The starting design is a nanobody modelled against a DUF7683 domain-containing protein from Pseudomonas.

Target sequence: MRYFLEAFDAETEFLVFEVEVPASFEKELTEIMGWNEEQFGFEGYDLNEQKLSLIERLIGKRLADPRYTFQLTCNL

Starting nanobody: QVQLVESGGGLVQPRGSLRLSCAASGFTQSIKATSWYRQAPGKEREMVSTIRSVRDITNYSDSVKGRFTISRDNAKNTVYLHMNSLKPEDTAVYYCNARRKNSDPWGQGTQVTVSS

Residues are numbered sequentially along each chain, not by an antibody scheme. Every structure and outcome here is a computed prediction, untested by experiment.

The binder sits across several of the target's strands and neighbouring loops. Its CDR1 lies against the target's Glu6, Phe8, Phe14 and Leu15. CDR2 reaches the target's Phe4, Glu6, Leu15, Glu18, Asn75 and Leu76, while CDR3 meets the target's Phe8, Glu13, Gly41–Glu43 loop, Cys74 and Asn75.

Q: The binder's Asn59, in CDR2, hydrogen-bonds to the backbone of the target's Leu76. Would mutating Asn59 to Trp hurt the binder's grip?

A: Yes, it is predicted to weaken binding. No reliable pose emerges, perhaps because a bulky ring cannot reproduce the small amide's bond to the end of the target chain. We keep the starting design.

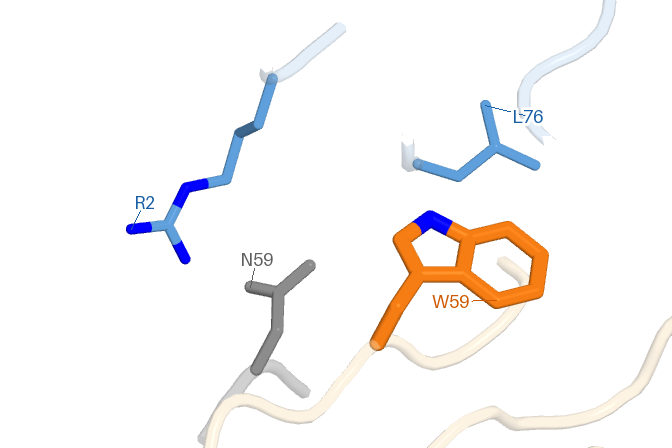
Asn59 to Trp near the target's Arg2 and Leu76, with the old side chain gray, the new one orange and target residues blue. Each close-up shows one of several predicted models, with close polar atoms joined by dashes; the text follows the consensus of the predictions, so the two can differ.

Q: In CDR3, Arg99 rests on the target's Phe42 and hydrogen-bonds to its Asn75 and the backbone of Gly41, Phe42, Glu43 and Cys74. Does Arg99 to Phe make the association less stable?

A: Yes, the modelled association becomes far less stable, with no dependable placement. Phenylalanine has no hydrogen-bond donors on its side chain, which probably matters among these backbone groups.

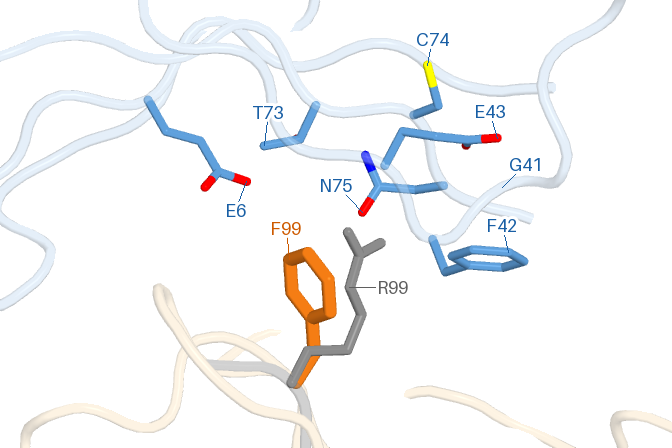
Arg99 to Phe, overlaid on the earlier pose, by the target's Gly41–Glu43, Cys74 and Asn75.

Q: Gln29, in CDR1, lies against the target's Phe14. What does Gln29 to Leu do to binding?

A: It greatly weakens predicted binding and leaves the pose uncertain. Leucine would ordinarily suit an aromatic neighbour, so the contacts do not explain this.

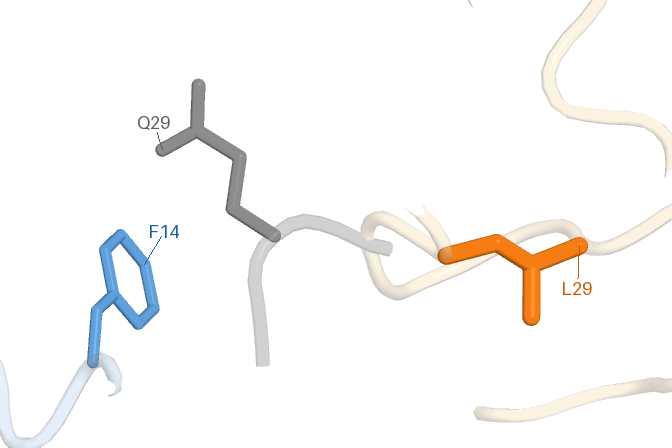
Gln29 to Leu, overlaid on the earlier pose, beside the target's Phe14.

Q: Arg52, in CDR2, forms salt bridges with the target's Glu6 and Glu18, packs against its Phe4 and Glu18, and hydrogen-bonds to its Asn75. The binder's Asp104, in CDR3, has no steady contact. Do Arg52 to Tyr and Asp104 to Glu together improve or worsen binding?

A: They worsen predicted binding sharply, and no clear pose remains. Losing the positive charge between the glutamates is the likelier cause, though neither mutation is tried alone.

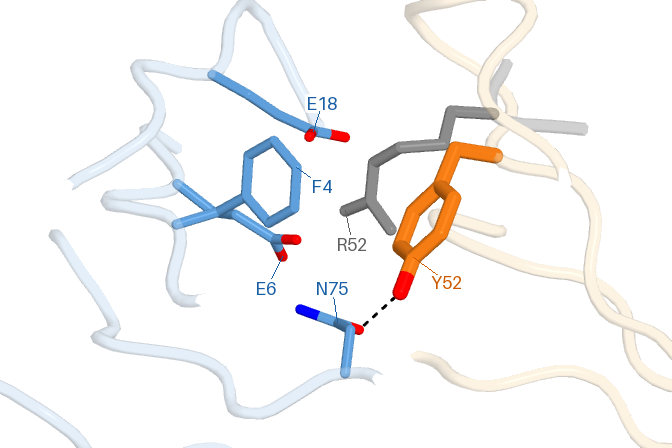
Arg52 to Tyr among the target's Phe4, Glu6, Glu18 and Asn75.

Q: Asn102, in CDR3, only grazes the target's Glu13. Would Asn102 to Ile loosen the binder's hold?

A: Yes, the expected hold is much weaker, and the binder has no settled position. So faint a contact explains little, although a branched, greasy side chain may suit this loop or its acidic neighbour poorly.

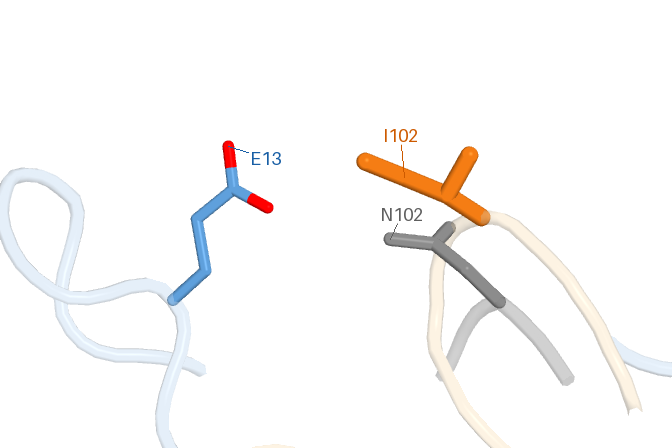
Asn102 to Ile near the target's Glu13.

Q: Ser30, in CDR1, sits against the target's Phe14. Does Ser30 to Asn destabilize the complex?

A: Yes, the computed complex is much less stable, and its arrangement is unclear. There may be room here only for a small side chain.

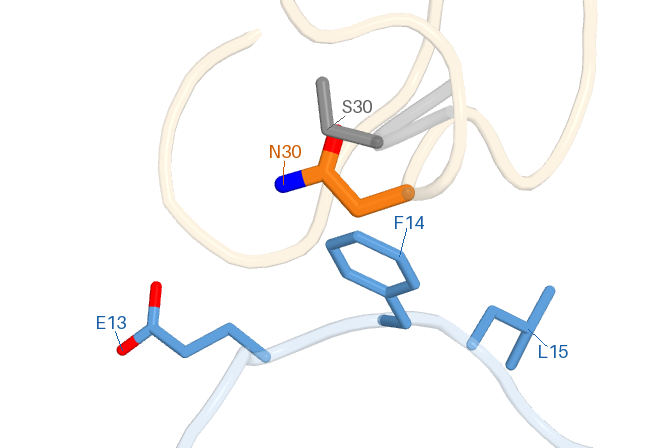
Ser30 to Asn beside the target's Glu13, Phe14 and Leu15.

Q: Arg55, in CDR2, makes no lasting contact with the target. How does Arg55 to Asn affect binding?

A: It strengthens predicted binding. Asn55 touches and hydrogen-bonds to the target's Glu18, and the binder's Val54 now packs against that glutamate too. A short amide seems to settle here more readily than a long, flexible arginine. This becomes the best design so far, and we build on it.

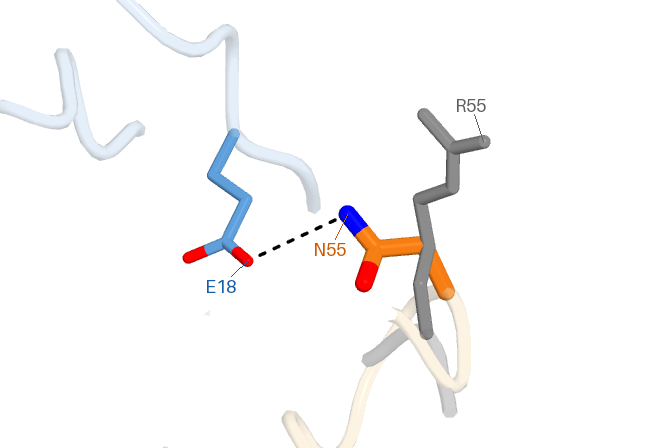
Arg55 to Asn next to the target's Glu18.

Q: Arg99 now bonds to the target's Asn75 and the backbone of Gly41 and Cys74, still resting on Phe42. Is Arg99 to Glu better or worse for binding?

A: It is predicted to be far worse, with no trustworthy pose. A carboxylate cannot donate hydrogen bonds, and would probably be repelled by the backbone carbonyls that suit arginine.

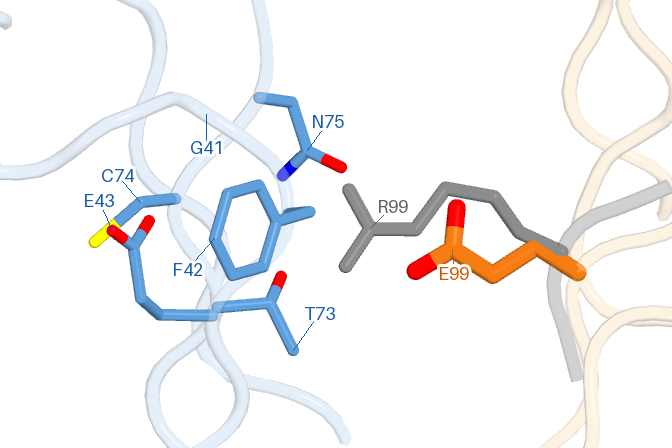
Arg99 to Glu by the target's Gly41–Glu43, Cys74 and Asn75.

Q: Take the same arginine, with the same bonds and its contact with the target's Phe42. Would Arg99 to Leu hurt the grip?

A: Yes, modelled binding falls steeply and the placement is unresolved. Leucine offers a hydrophobic surface, but that apparently cannot replace arginine's reach and polar tip.

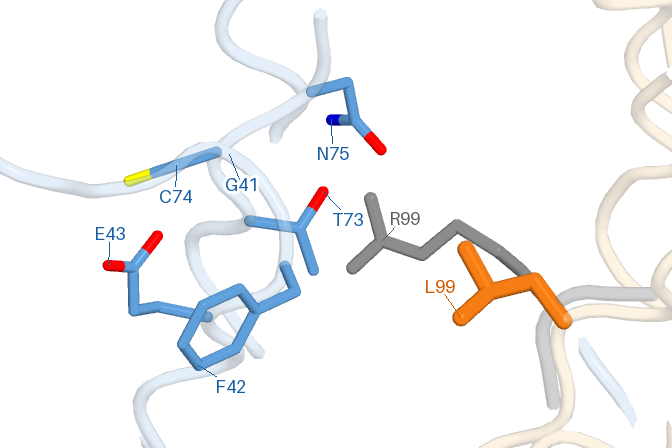
Arg99 to Leu by the target's Gly41–Glu43, Cys74 and Asn75.

Q: Lys32, in CDR1, lies on the target's Glu6, Phe8 and Leu15 and forms a salt bridge with Glu6. The binder's Arg52 retains its contacts with the target's Phe4, Glu6, Glu18 and Asn75. Do Lys32 to Leu and Arg52 to Asn make the association less stable?

A: Yes, far less stable in the prediction, with no convincing pose. The target's Glu6 is left without either of its positive partners, but we cannot apportion the damage between the mutations.

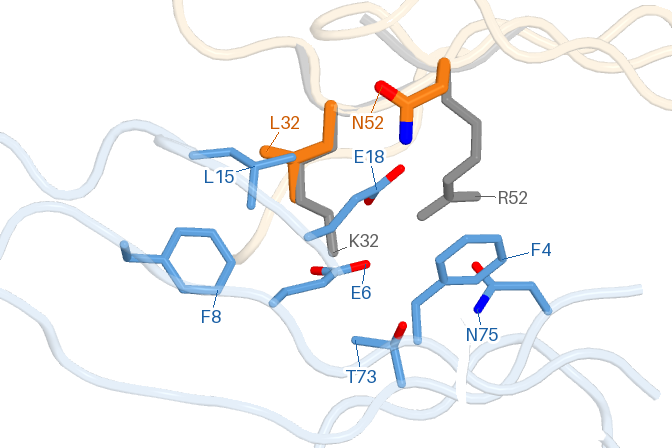
Lys32 to Leu and Arg52 to Asn, overlaid on the earlier pose, around the target's Glu6, Phe8 and Glu18.

Q: Lys101, in CDR3, packs against the target's Phe8 and Gln71 and forms a salt bridge with its Glu13. What does Lys101 to Tyr do?

A: It weakens predicted binding severely, and the pose becomes doubtful. Tyrosine gives up the charge, and its rigid ring may not fit where a flexible lysine does.

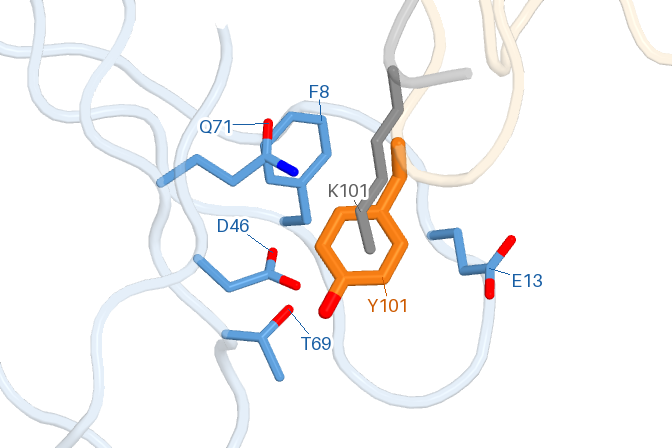
Lys101 to Tyr near the target's Phe8, Glu13 and Gln71.

Q: Val54, in CDR2, touches the target's Leu15, Phe17 and Glu18, while the binder's Asn102 just brushes the target's Glu13. Do Val54 to Trp and Asn102 to Leu improve or worsen binding?

A: They worsen it greatly in the model, which finds no firm pose. Tryptophan may crowd the site, but the earlier result with isoleucine suggests that leucine at 102 could also be responsible.

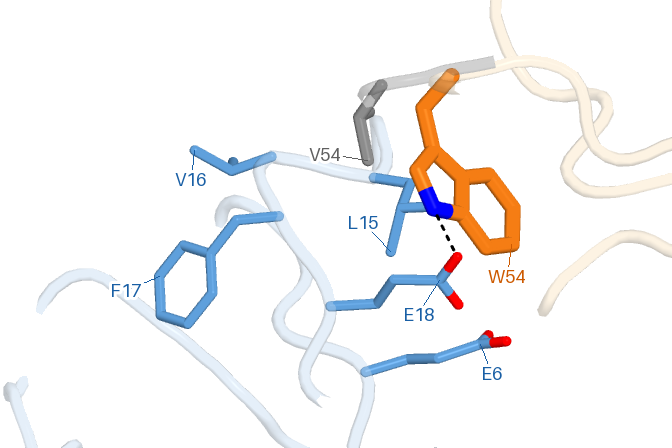
Val54 to Trp against the target's Leu15, Phe17 and Glu18.

Q: Return to Arg99, resting on the target's Phe42 and bonded to its Gly41, Cys74 and Asn75. Would Arg99 to Met weaken the hold?

A: Yes, predicted binding is much weaker. Met99 only skims the target's Asn75, although the binder's Ser30 picks up packing with the target's Phe14. A long, flexible side chain seems insufficient without hydrogen-bond donors.

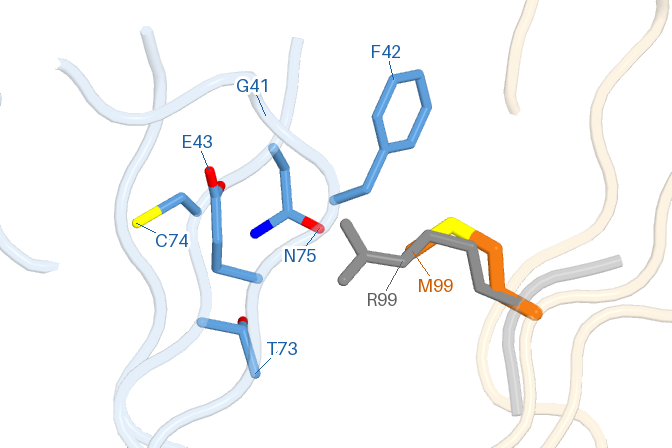
Arg99 to Met by the target's Gly41–Glu43, Cys74 and Asn75.

Q: Lys32 still pairs with the target's Glu6 and lies on its Phe8 and Leu15. Does Lys32 to Tyr make the association less stable?

A: No, the predicted association becomes more stable. Tyr32 keeps the packing against the target's Glu6, Phe8 and Leu15 and extends it to Thr73. The binder's Gln29 gains a backbone-to-backbone hydrogen bond with the target's Leu15, and its Lys101 bonds to the target's Thr69 and, through backbone, to Gln71.

There are costs. Besides the salt bridge at 32, the binder loses Arg52's packing and Asn55's hydrogen bond with the target's Glu18, and Lys101's salt bridge with the target's Glu13. A broad ring on this partly hydrophobic patch apparently outweighs them. Tyr32 joins Asn55 in the best design so far.

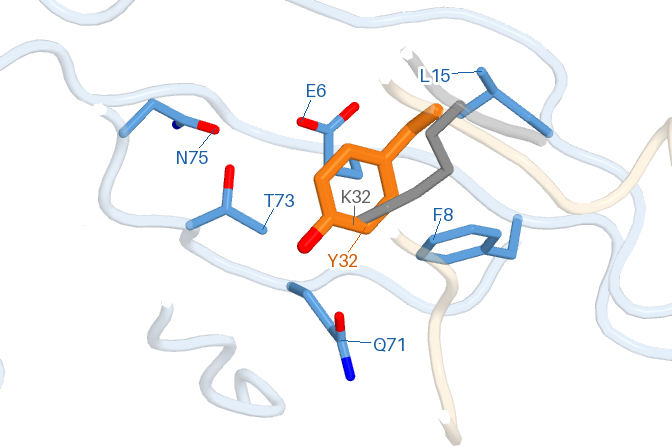
Lys32 to Tyr among the target's Glu6, Phe8, Leu15 and Thr73.

Q: The binder's Asn59 bonds to the backbone of the target's Leu76, and its Arg99 again has all of its starting contacts. What do Asn59 to Asp and Arg99 to Lys do to binding?

A: They weaken predicted binding. Asp59 trades its backbone bond for a salt bridge with the target's Arg2. Lys99 still rests on the target's Phe42 but makes none of arginine's hydrogen bonds. This suggests that charge alone is not enough at 99, though the two effects are not separated.

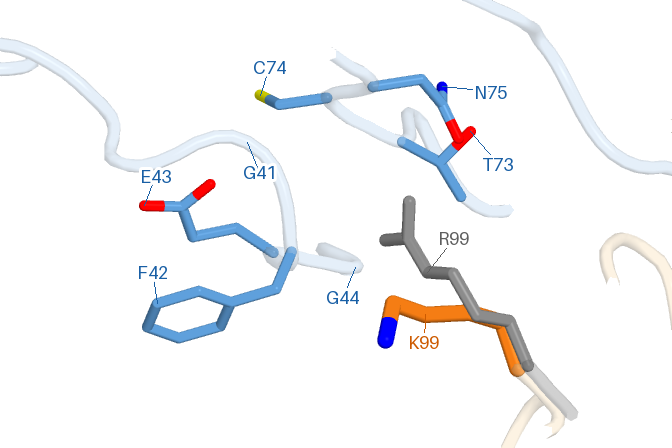
Arg99 to Lys by the target's Gly41–Gly44, Cys74 and Asn75.

Q: Ser30 now lightly touches the target's Phe8, Glu13, Phe14 and Leu15. The binder's Arg52 packs against the target's Phe4 and bonds to its Glu6, Glu18 and Asn75. Do Ser30 to Asp and Arg52 to Leu help or harm binding?

A: They harm predicted binding badly, leaving no reliable pose. Either could be responsible, since one puts an acid near the target's Glu13 and the other removes salt bridges.

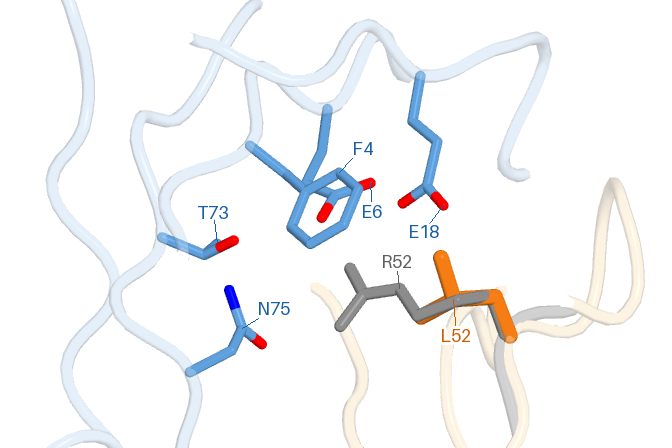
Arg52 to Leu, overlaid on the earlier pose, among the target's Phe4, Glu6, Glu18 and Asn75.

Q: Phe27, in CDR1, lies against the target's Thr12, Glu13 and Phe14, and Ile57, in CDR2, hardly reaches the target's Arg2. Would Phe27 to Asn with Ile57 to Asp hurt the grip?

A: No, the pair is predicted to improve it. Asn27 hydrogen-bonds to the backbone of the target's Thr12 while still touching Phe14, and Asp57 forms a salt bridge with the target's Arg2. The binder's Ser30 also packs against the target's Glu13, and its Arg100 gains a salt bridge there. Polar partners seem to suit these edges of the site, though neither mutation can be credited alone. Both enter the best design so far.

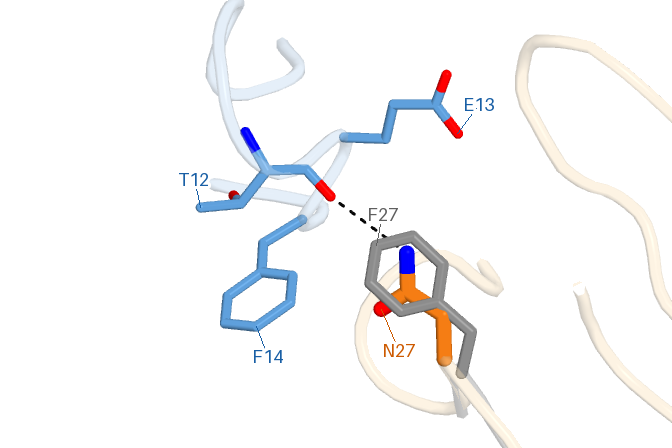
Phe27 to Asn beside the target's Thr12, Glu13 and Phe14.

Q: The binder's Gln29 rests on the target's Phe14 and bonds backbone-to-backbone with its Leu15. The binder's Arg52 still contacts the target's Phe4, Glu6, Glu18 and Asn75. Do Gln29 to His and Arg52 to Lys destabilize the association?

A: Yes, it is computed to be far less stable, with no secure pose. Lysine keeps the charge but may not span the same partners as arginine's broad tip. Histidine may also contribute, since position 29 tolerated leucine poorly.

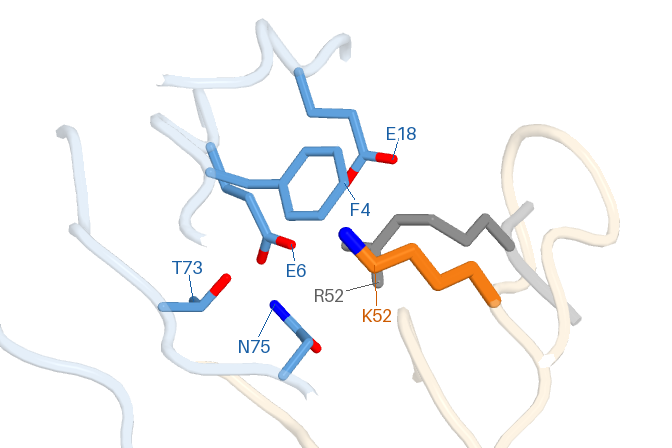
Arg52 to Lys among the target's Phe4, Glu6, Glu18 and Asn75.

The best design overall carries Phe27 to Asn, Lys32 to Tyr, Arg55 to Asn and Ile57 to Asp. Its predicted binding is far better than the starting design's, and its interface is modelled with confidence.

Final sequence: QVQLVESGGGLVQPRGSLRLSCAASGNTQSIYATSWYRQAPGKEREMVSTIRSVNDDTNYSDSVKGRFTISRDNAKNTVYLHMNSLKPEDTAVYYCNARRKNSDPWGQGTQVTVSS

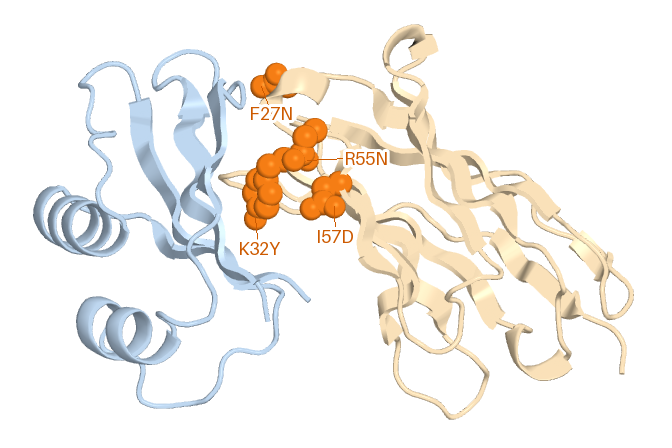
The final complex, with the target pale blue, the binder pale orange and the side chains that differ from the start as orange spheres.

So what does this target want? The predictions favor arginine at binder position 99, donating hydrogen bonds to the target's Gly41–Glu43 loop, Cys74 and Asn75. They also favor arginine at 52, between the target's Glu6 and Glu18, although it was only ever replaced alongside another mutation. Tyrosine at 32 suits the patch around the target's Phe8 and Leu15, and lysine at 101 fits against its Phe8 and Gln71.

Around that core, the predictions favor polar side chains: Gln29, a small Ser30, Asn59, Asn102, and the combination of Asn27 by the target's Thr12 with Asp57 facing its Arg2. Asparagine is preferred to arginine at 55, even though its bond to the target's Glu18 does not persist. They argue against treating lysine as a substitute for arginine at 52 or 99, and against adding hydrophobic or bulky residues at 29, 59, 101 and 102, and possibly 54.